# Reshaping an antibody interface against a MarR family regulator

The starting design was an antibody Fv set against a MarR family transcriptional regulator from Pseudomonas. Its heavy chain (HC) lay mainly over strands and loops, and its light chain (LC) against helices.

Target: MEAFFFGYQAFTAKADEMLERRGLSRVHQRIVFFIGRYPDLSVKELLDRLGVSKQALNMPLRQLTEMGLVQGVASPTDKRKRLLCLTPDGTSLEESLRREQVKLLQKAFAQAGEAAVDGWMAVNRALGDSRQA

Starting design: VH: EVQLQESGPSLVKPSQTLSLTCSVTGDSSNTKFFSWIRKFPGNKLEYMGYIYNNEGTYYHPSLKSRISITRDTSKNQYYLQLNSVTTEDTATYYCASALLEVWGAGTTVTVSS VL: DIVLTQSPATLSVTPGDSVSLSCRASQSIDEELHWYQQKSHESPRLLIKYADDLESGIPSRFSGSGSGTDFTLSINSVETEDFGMYFCQQAWTAPYTFGGGTKLEIK

The two are predicted to dock like this:
């Protein structure tokens, strides 16, 4: 239990600092991650992937839009439908956060060895699947 | 890999509209937006703006009243239009992919009477 | 706008020398600083993303460092094909801005 807790703190520490300097939090990171990963994502689809209520999404999404990190545009096939995309600012932020977390993992993987990485992946897949009922 | 090629006139008169085309070839499936950048005499680079695949745009505030960036998805082409040009718009114009990872060859435009 | 100040404006060296090029930002941009090379009559070529991530296909003699306001591009053992202009670019916030460039030339 302790190792998982301290591993998670280490994993998030640099990203949390980077987010704080922009006045953002982990919820904003999750939003930009999914918008960047899934092009042409509607607000409804974003809610489904985040697994949060509309109320929990409204303020963070508005903040990202006002800061120029996210934008909504009309769907080319249905102009009443708004699709979300990252701006170049939002893309740069998402990539910079992710690269710091990847660098930490790569260093830990190199230290732990290939068998440990395979085990870590298997454990995390098992945990993730138990949430998907 | 994506490849970019600019085309358009090399000479434009003051007060006219500058129109350039960026033709995109190769594998652009992972590229979500395209940018226009220009390089002035004296090696000064200016980011002009971008357009997303879904036609969302951004324009540099100093150009916002005169610039338009558009696309034609069927031709895989992106367009720059700059209205009411002056001699100060003389530059080499580039299109670039995403966060400026890949640049076109550039096209030099002179604005002169 | 975020101003990027590159120094020196010109750096004259002999092939085999190791050099450092400076880029200073007018405000903190964390690590959101990219480096480009531009040779005569060519388009800019991305060398380094996010201050220190070497772009694929770029020789390992290139490296970057820095965070916040002070950034450095280093070339270990300059080769003849390295001469040209070098630009830094901030990706912190639009409008994105570029430094004035450093010309790397043969002594």
């Amino acid at each position: 239990m302790e190792a998982f807790f301290f591993g998670y703190q280490a994993f998030t520490a640099k990203a949390d600092e980077m987010l704080e300097r922009r006045g953002l939090s982990r919820v904003h990171q999750r939003i930009v991650f999914f918008i960047g990963r899934y092009p042409d994502l509607s607000v409804k689809e974003l809610l489904d992937r985040l697994g949060v209520s509309k109320q929990a999404l409204n303020m963070p999404l508005r903040q990202l839009t006002e800061m120029g990190l996210v934008q909504g545009v009309a769907s080319p096939t249905d102009k009443r439908k708004r699709l979300l995309c990252l701006t170049p600012d939002g893309t740069s932020l998402e990539e910079s956060l992710r690269r710091e977390q990847v660098k930490l993992l790569q260093k830990a993987f190199a230290q732990a060895g290939e068998a440990a990485v395979d085990g870590w992946m298997a454990v995390n897949r098992a945990l993730g699947d138990s949430r998907q009922a | 890999e994506v490849q970019l090629q600019e085309s358009g006139p090399s000479l434009v008169k003051p007060s006219q509209t500058l129109s350039l085309t960026c033709s995109v070839t190769g594998d652009s499936s992972n590229t979500k937006f395209f940018s226009w950048i220009r390089k002035f005499p004296g090696n000064k680079l200016e980011y002009m703006g971008y357009i997303y695949n879904n036609e969302g745009t951004y324009y540099h505030p100093s150009l916002k009243s005169r610039i338009s960036i558009t696309r034609d998805t069927s031709k895989n082409q992106y367009y720059l239009q700059l209205n009411s040009v002056t001699t100060e718009d003389t530059a080499t114009y580039y299109c670039a992919s995403a966060l400026l990872e890949v640049w076109g060859a550039g096209t030099t435009v002179t604005v002169s009477s | 706008d975020i101003v990027l100040t590159q120094s020196p404006a010109t750096l004259s060296v002999t092939p085999g020398d190791s050099v450092s090029l400076s880029c200073r930002a007018s405000q903190s941009i964390d690590e959101e600083l990219h480096w480009y090379q531009q040779k005569s009559h060519e388009s800019p070529r991305l060398l380094i993303k996010y201050a220190d991530d070497l772009e694929s296909g770029i020789p390992s003699r290139f490296s970057g460092s820095g965070s916040g306001t002070d950034f450095t591009l280093s070339i270990n053992s300059v080769e003849t094909e390295d001469f040209g202009m070098y630009f830094c670019q901030q990706a912190w916030t639009a409008p994105y801005t570029f430094g004035g460039g450093t010309k790397l030339e043969i002594k």

All structures and binding outcomes described here came from a predictive model, not from measurement. Numbering runs sequentially along each chain, and residues without an HC or LC label belong to the target.

HC F33, HC Y50, HC L99 and LC Y96 gathered around P88, while the third LC loop hydrogen-bonded to D89. LC Y50 lay along the helix from S92 to R99, and acidic LC side chains paired with R21, R22, R99 and K103. Each step was compared with the reference, meaning the best design so far.

## 1. LC E31→D

LC E31 only grazed K14 and R99. Shortening it to aspartate was predicted to improve binding, and this design became the reference. The aspartate formed a hydrogen bond to S96 and a salt bridge to R99, which probably outweighed repulsion from nearby E100.

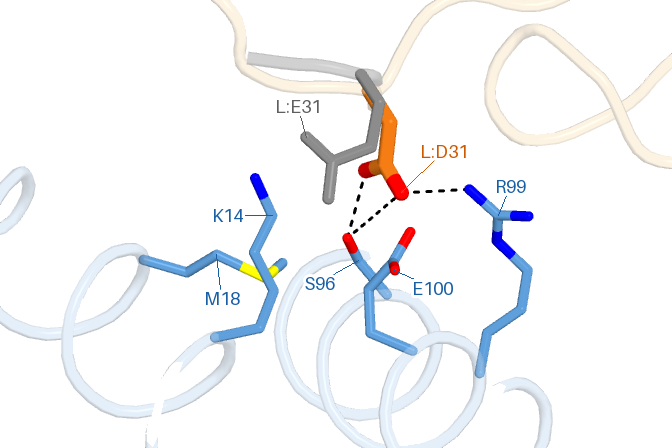
LC E31→D near S96, R99 and E100, with the old side chain gray, the new one orange and target residues blue. Here and below, any dashes link polar atoms that lie close in one sampled model; the discussion ignores those that don't recur across predictions.

## 2. HC G56→F

HC G56, in the second HC loop, had no steady contact with the target. Phenylalanine left predicted binding about the same and was not kept. Its ring rested on Q71 and V73, apparently adding little.

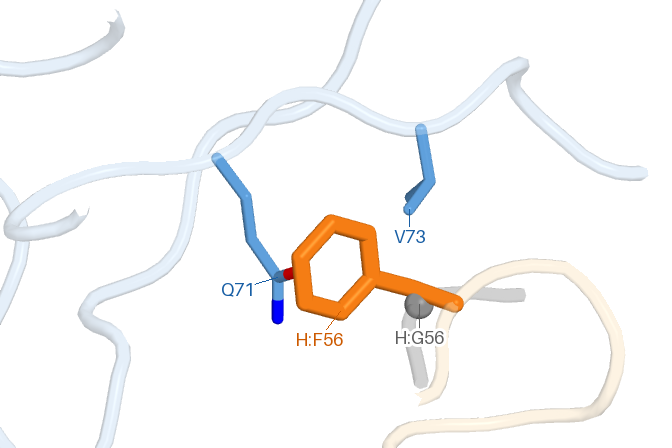
HC G56→F beside Q71 and V73.

## 3. HC G56→S

The same unengaged glycine became serine. By the model, binding was about as likely as before, so the reference stood. The small polar side chain merely brushed Q71 and V73.

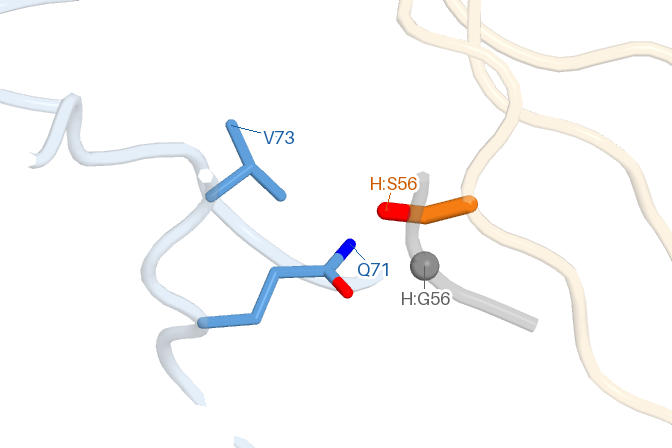
HC G56→S beside Q71 and V73.

## 4. LC D31→S

LC D31 bonded to S96 and R99 while sitting near E100. With serine there, the design was less likely to bind, by the model, and aspartate stayed. Serine made no steady contact, suggesting that losing hold of this helix cost more than relieving the repulsion gained.

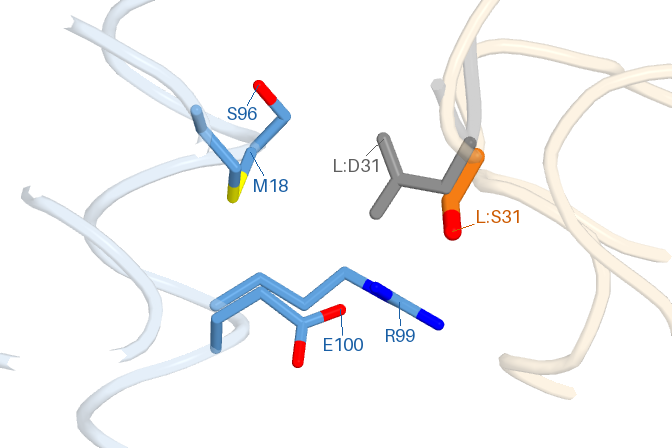
LC D31→S with S96, R99 and E100.

## 5. HC K32→M, HC L99→H, LC D53→Y and LC A94→K

HC K32 grazed P39, and HC L99 lay against P88, T91 and S92. LC D53 paired with R99, while the LC A94 backbone bonded to D89. Together, the substitutions were predicted to impair binding severely and were dropped. The model could not place the antibody reliably, so contacts offered no explanation and no single substitution could be blamed.

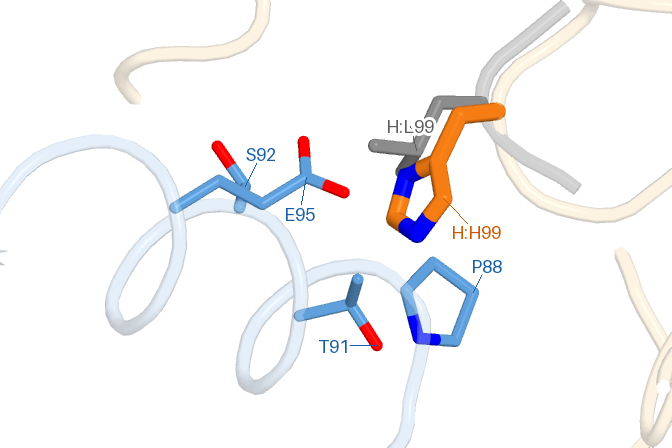
HC L99→H with P88, T91, S92 and E95.

## 6. HC F33→Y, HC N54→R, LC D31→I and LC W92→Y

HC F33 covered L86, T87 and P88, whereas HC N54 had no steady partner. LC D31 held S96 and R99, and LC W92 leaned on R22 with a backbone hydrogen bond. This combination was predicted to improve binding and became the reference.

HC Y33 kept the ring's packing and added hydrogen bonds to Q71 and the L86 backbone. HC R54 formed a salt bridge with D40 and touched P76. LC I31 packed along S96, R99 and E100 without the charge conflict, while LC Y92 preserved the R22 contacts. Both the added bonds and the nonpolar packing may have helped, but their contributions were not separated.

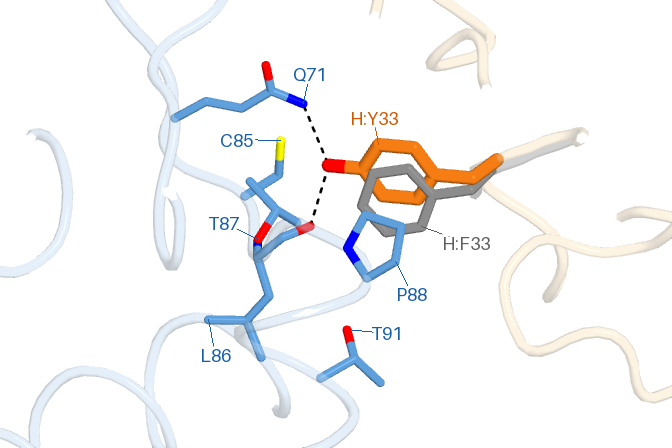
HC F33→Y with Q71, L86, T87 and P88.

## 7. HC E55→Q, LC Y50→H, LC D52→N and LC Y92→F

HC E55 contacted V73, the A74 backbone and R82. LC Y50 spanned S92 to R99 and bonded to E95, LC D52 paired with R99 and K103, and LC Y92 held R22. The variant was far less likely to bind, by the model, and was discarded.

HC Q55 disengaged, and LC N52 only skimmed K103. LC H50 bonded to S92 but no longer reached R99, and LC F92 retained packing without the backbone bond. Lost salt bridges and reduced helix coverage were plausible causes.

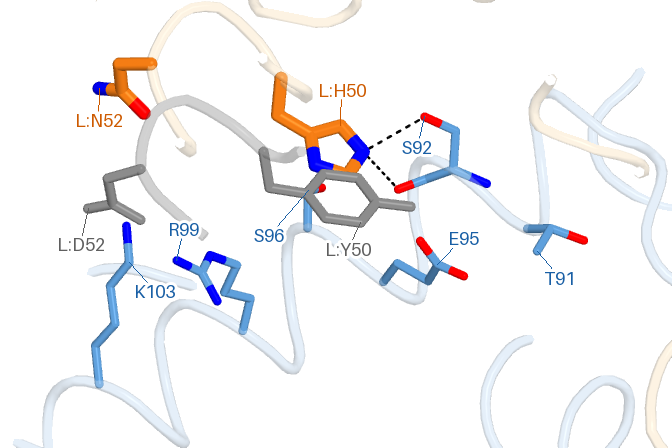
LC Y50→H and LC D52→N with S92, E95, S96, R99 and K103.

## 8. HC Y50→W

HC Y50 rested against P88. Tryptophan made no clear difference to predicted binding and was not adopted. It covered T87 as well as P88, suggesting that a larger ring fitted here without offering an advantage.

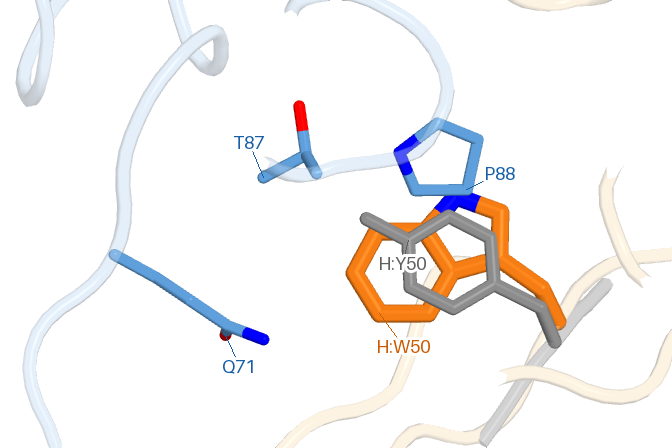
HC Y50→W with Q71, T87 and P88.

## 9. LC E32→N

LC E32 formed a salt bridge with R22, bonded to S92 and the L93 backbone, and touched S96. Asparagine was predicted to improve binding and was carried forward into the reference.

It only brushed R22, S92 and S96, although LC T93 gained a hydrogen bond to D89. The contacts did not readily explain the gain. One possibility is that stripping water from the charged glutamate had cost more than its bonds repaid.

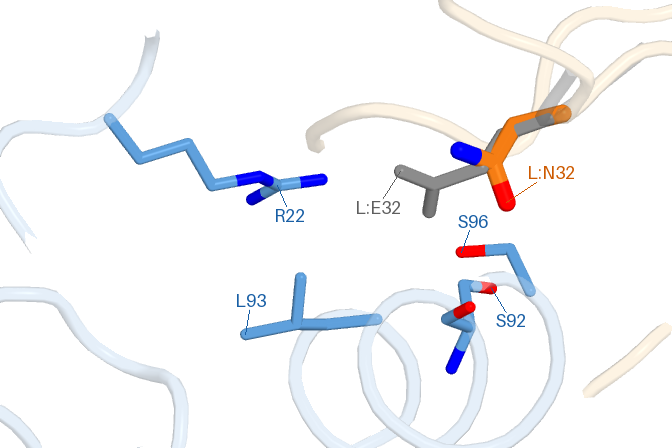
LC E32→N with R22, S92, L93 and S96.

## 10. HC Y52→S, LC A91→L, LC T93→K and LC Y96→W

HC Y52 covered V73 and C85, and the LC A91 backbone bonded to S92. LC T93 and LC Y96 bonded to D89, the latter also touching P88. Predicted binding hardly moved, and the reference remained.

HC S52 and LC K93 made only glancing contacts, while LC L91 added packing against S92 and LC W96 still held P88 and D89. With HC Y33 and HC R54 also gaining bonds, gains and losses may have cancelled.

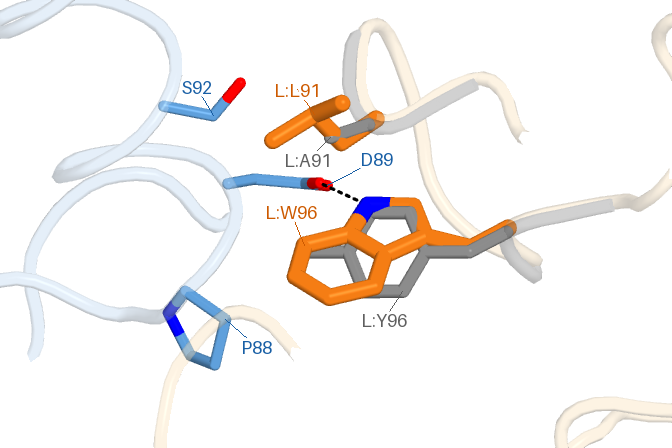
LC Y96→W and LC A91→L with P88, D89 and S92.

## 11. LC Y92→V

LC Y92 lay against R22 and bonded to it through the backbone. Valine was predicted to impair binding, so tyrosine stayed. The short, branched side chain scarcely reached R22 or D89. Tryptophan, tyrosine and phenylalanine had all packed against R22, suggesting that this arginine suited a broad aromatic partner.

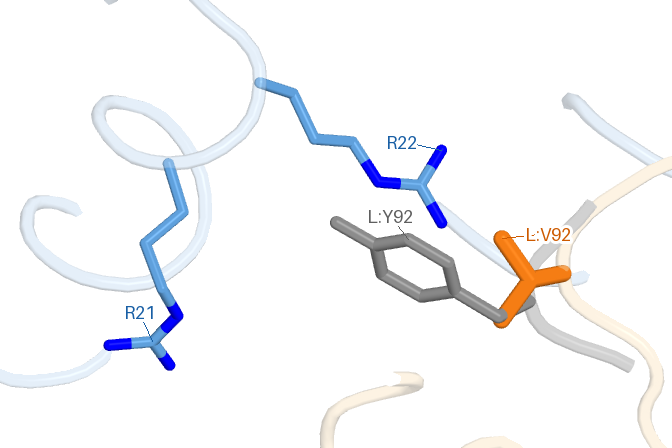
LC Y92→V with R21 and R22.

## 12. HC G56→N

HC G56 now grazed Q71. With asparagine, the design was neither more nor less likely to bind, by the model, and glycine was retained. The amide touched Q71 and hydrogen-bonded to it, perhaps only replacing bonds that water would otherwise supply.

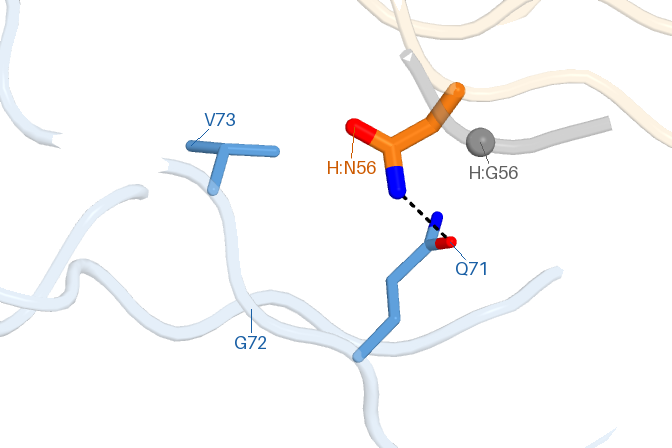
HC G56→N with Q71, G72 and V73.

## 13. HC E55→Y, HC G56→S, LC Y50→I and LC D52→G

HC E55 touched V73, and HC G56 skimmed Q71. LC Y50 bonded to E95 while covering its helix, and LC D52 paired with R99 and K103. The set was predicted to impair binding greatly and was rejected.

HC Y55 still touched V73, and HC S56 bonded to Q71. LC I50 preserved packing but lost the E95 bond, while LC G52 lost both salt bridges. The LC losses were the likelier cause, though neither was tested alone.

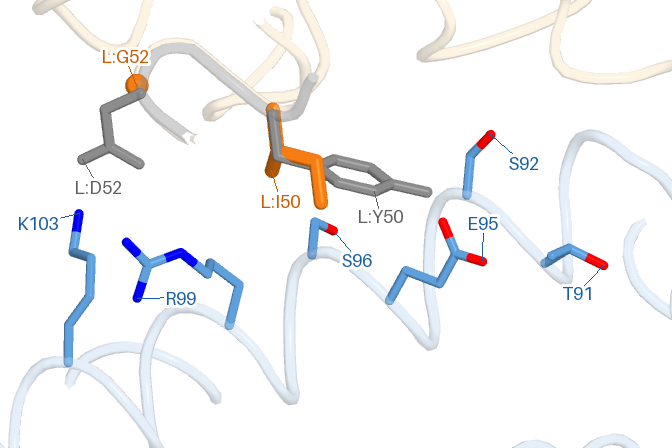
LC Y50→I and LC D52→G with E95, S96, R99 and K103.

## 14. LC A94→S

LC A94 bonded to D89 through its backbone. Serine left predicted binding essentially unchanged and was not kept. It added a side-chain bond to D89 as LC T93 lost its own, which looked like an even trade.

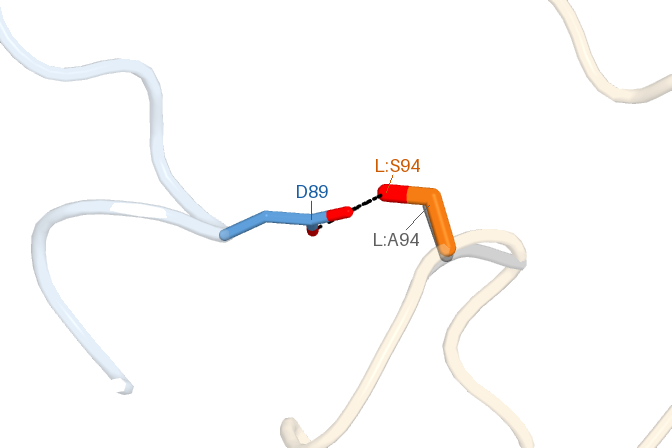
LC A94→S beside D89.

## 15. LC D53→E

LC D53 lay against R99 in a salt bridge. The model found binding about equally likely with glutamate, and the reference held. The longer acid kept the salt bridge, which may have been enough, although LC Y50 lost its E95 bond and S96 packing.

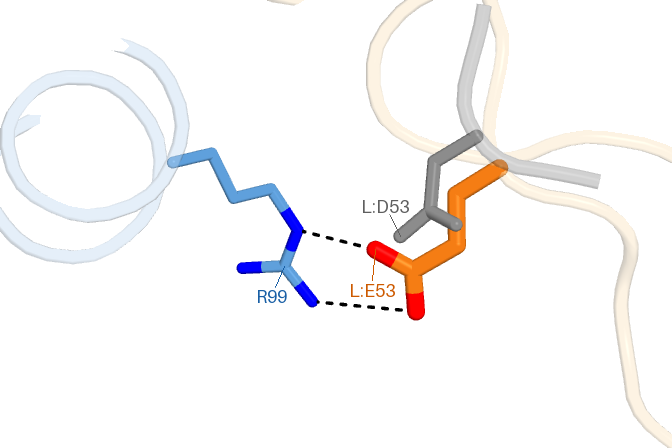
LC D53→E beside R99.

## 16. HC Y52→Q, HC L99→I, LC I31→V and LC Y50→S

HC Y52 covered V73 and C85, and HC L99 touched P88 and T91. Between them, LC I31 and LC Y50 covered E95, S96, R99 and E100. By the model, the resulting design was much less likely to bind, and it was set aside.

HC Q52 bonded to the L86 backbone, and HC I99 packed against T91 and S92. LC V31 and LC S50 were left with faint contacts, so a weakened hold on the helix probably contributed.

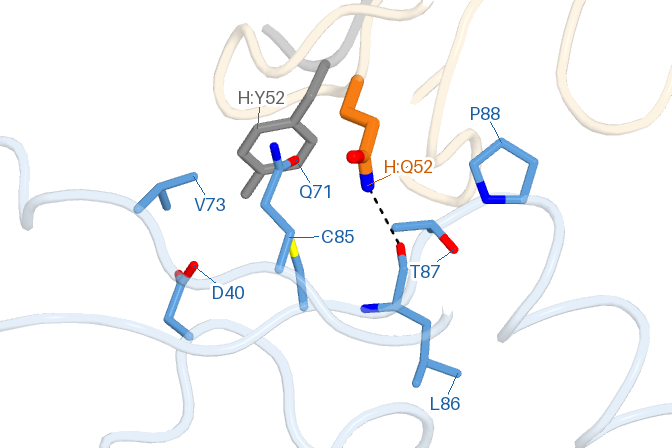
HC Y52→Q with V73, C85 and L86.

## 17. LC Y96→W

LC Y96 packed against P88 and D89, bonding to both the side chain and backbone of D89. Tryptophan alone was predicted neither to improve nor to impair binding, and tyrosine stayed. The indole retained P88 packing and the bond to the D89 side chain, which apparently sufficed.

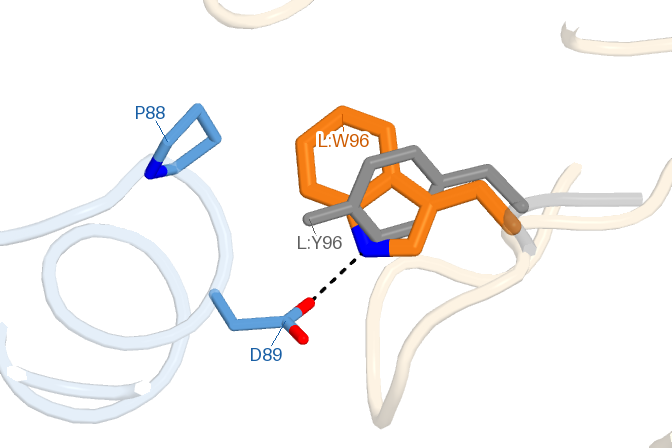
LC Y96→W with P88 and D89.

## The best design and what the target favored

The reference from step 9 was the best overall and, by the model, far more likely to bind than the start. It carried HC F33→Y, HC N54→R, LC E31→I, LC E32→N and LC W92→Y. Its interface was predicted with confidence, with D40 now paired to HC K32 instead of HC R54.

Final design: VH: EVQLQESGPSLVKPSQTLSLTCSVTGDSSNTKYFSWIRKFPGNKLEYMGYIYNREGTYYHPSLKSRISITRDTSKNQYYLQLNSVTTEDTATYYCASALLEVWGAGTTVTVSS VL: DIVLTQSPATLSVTPGDSVSLSCRASQSIDINLHWYQQKSHESPRLLIKYADDLESGIPSRFSGSGSGTDFTLSINSVETEDFGMYFCQQAYTAPYTFGGGTKLEIK

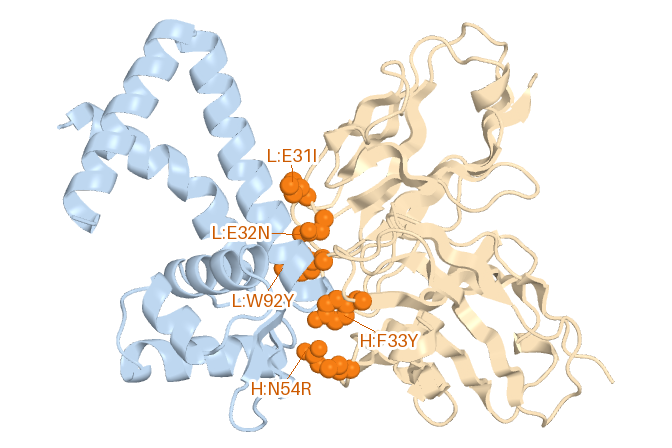
The final complex, with the target pale blue, the binder pale orange and side chains that differ from the start as orange spheres.

The predictions favored aromatic and nonpolar side chains around P88, supplied by HC Y33, HC Y50, HC L99 and LC Y96, with hydrogen bonds to D89 from the third LC loop. Along the helix from E95 to K103, they favored tyrosine at LC 50, a side chain that engaged the surface at LC 31, and acids at LC 52 and LC 53 facing the basic residues. Near R22, they preferred an aromatic ring at LC 92 and neutral asparagine over glutamate at LC 32.

The changes to avoid were those that gave up contact at LC 31 or LC 92. Replacing LC Y50 or LC D52 also looked risky, since every combination that did so was predicted to impair binding sharply, although neither position was isolated. Extra contacts at HC 56 and larger rings around P88 were tolerated but brought no predicted gain.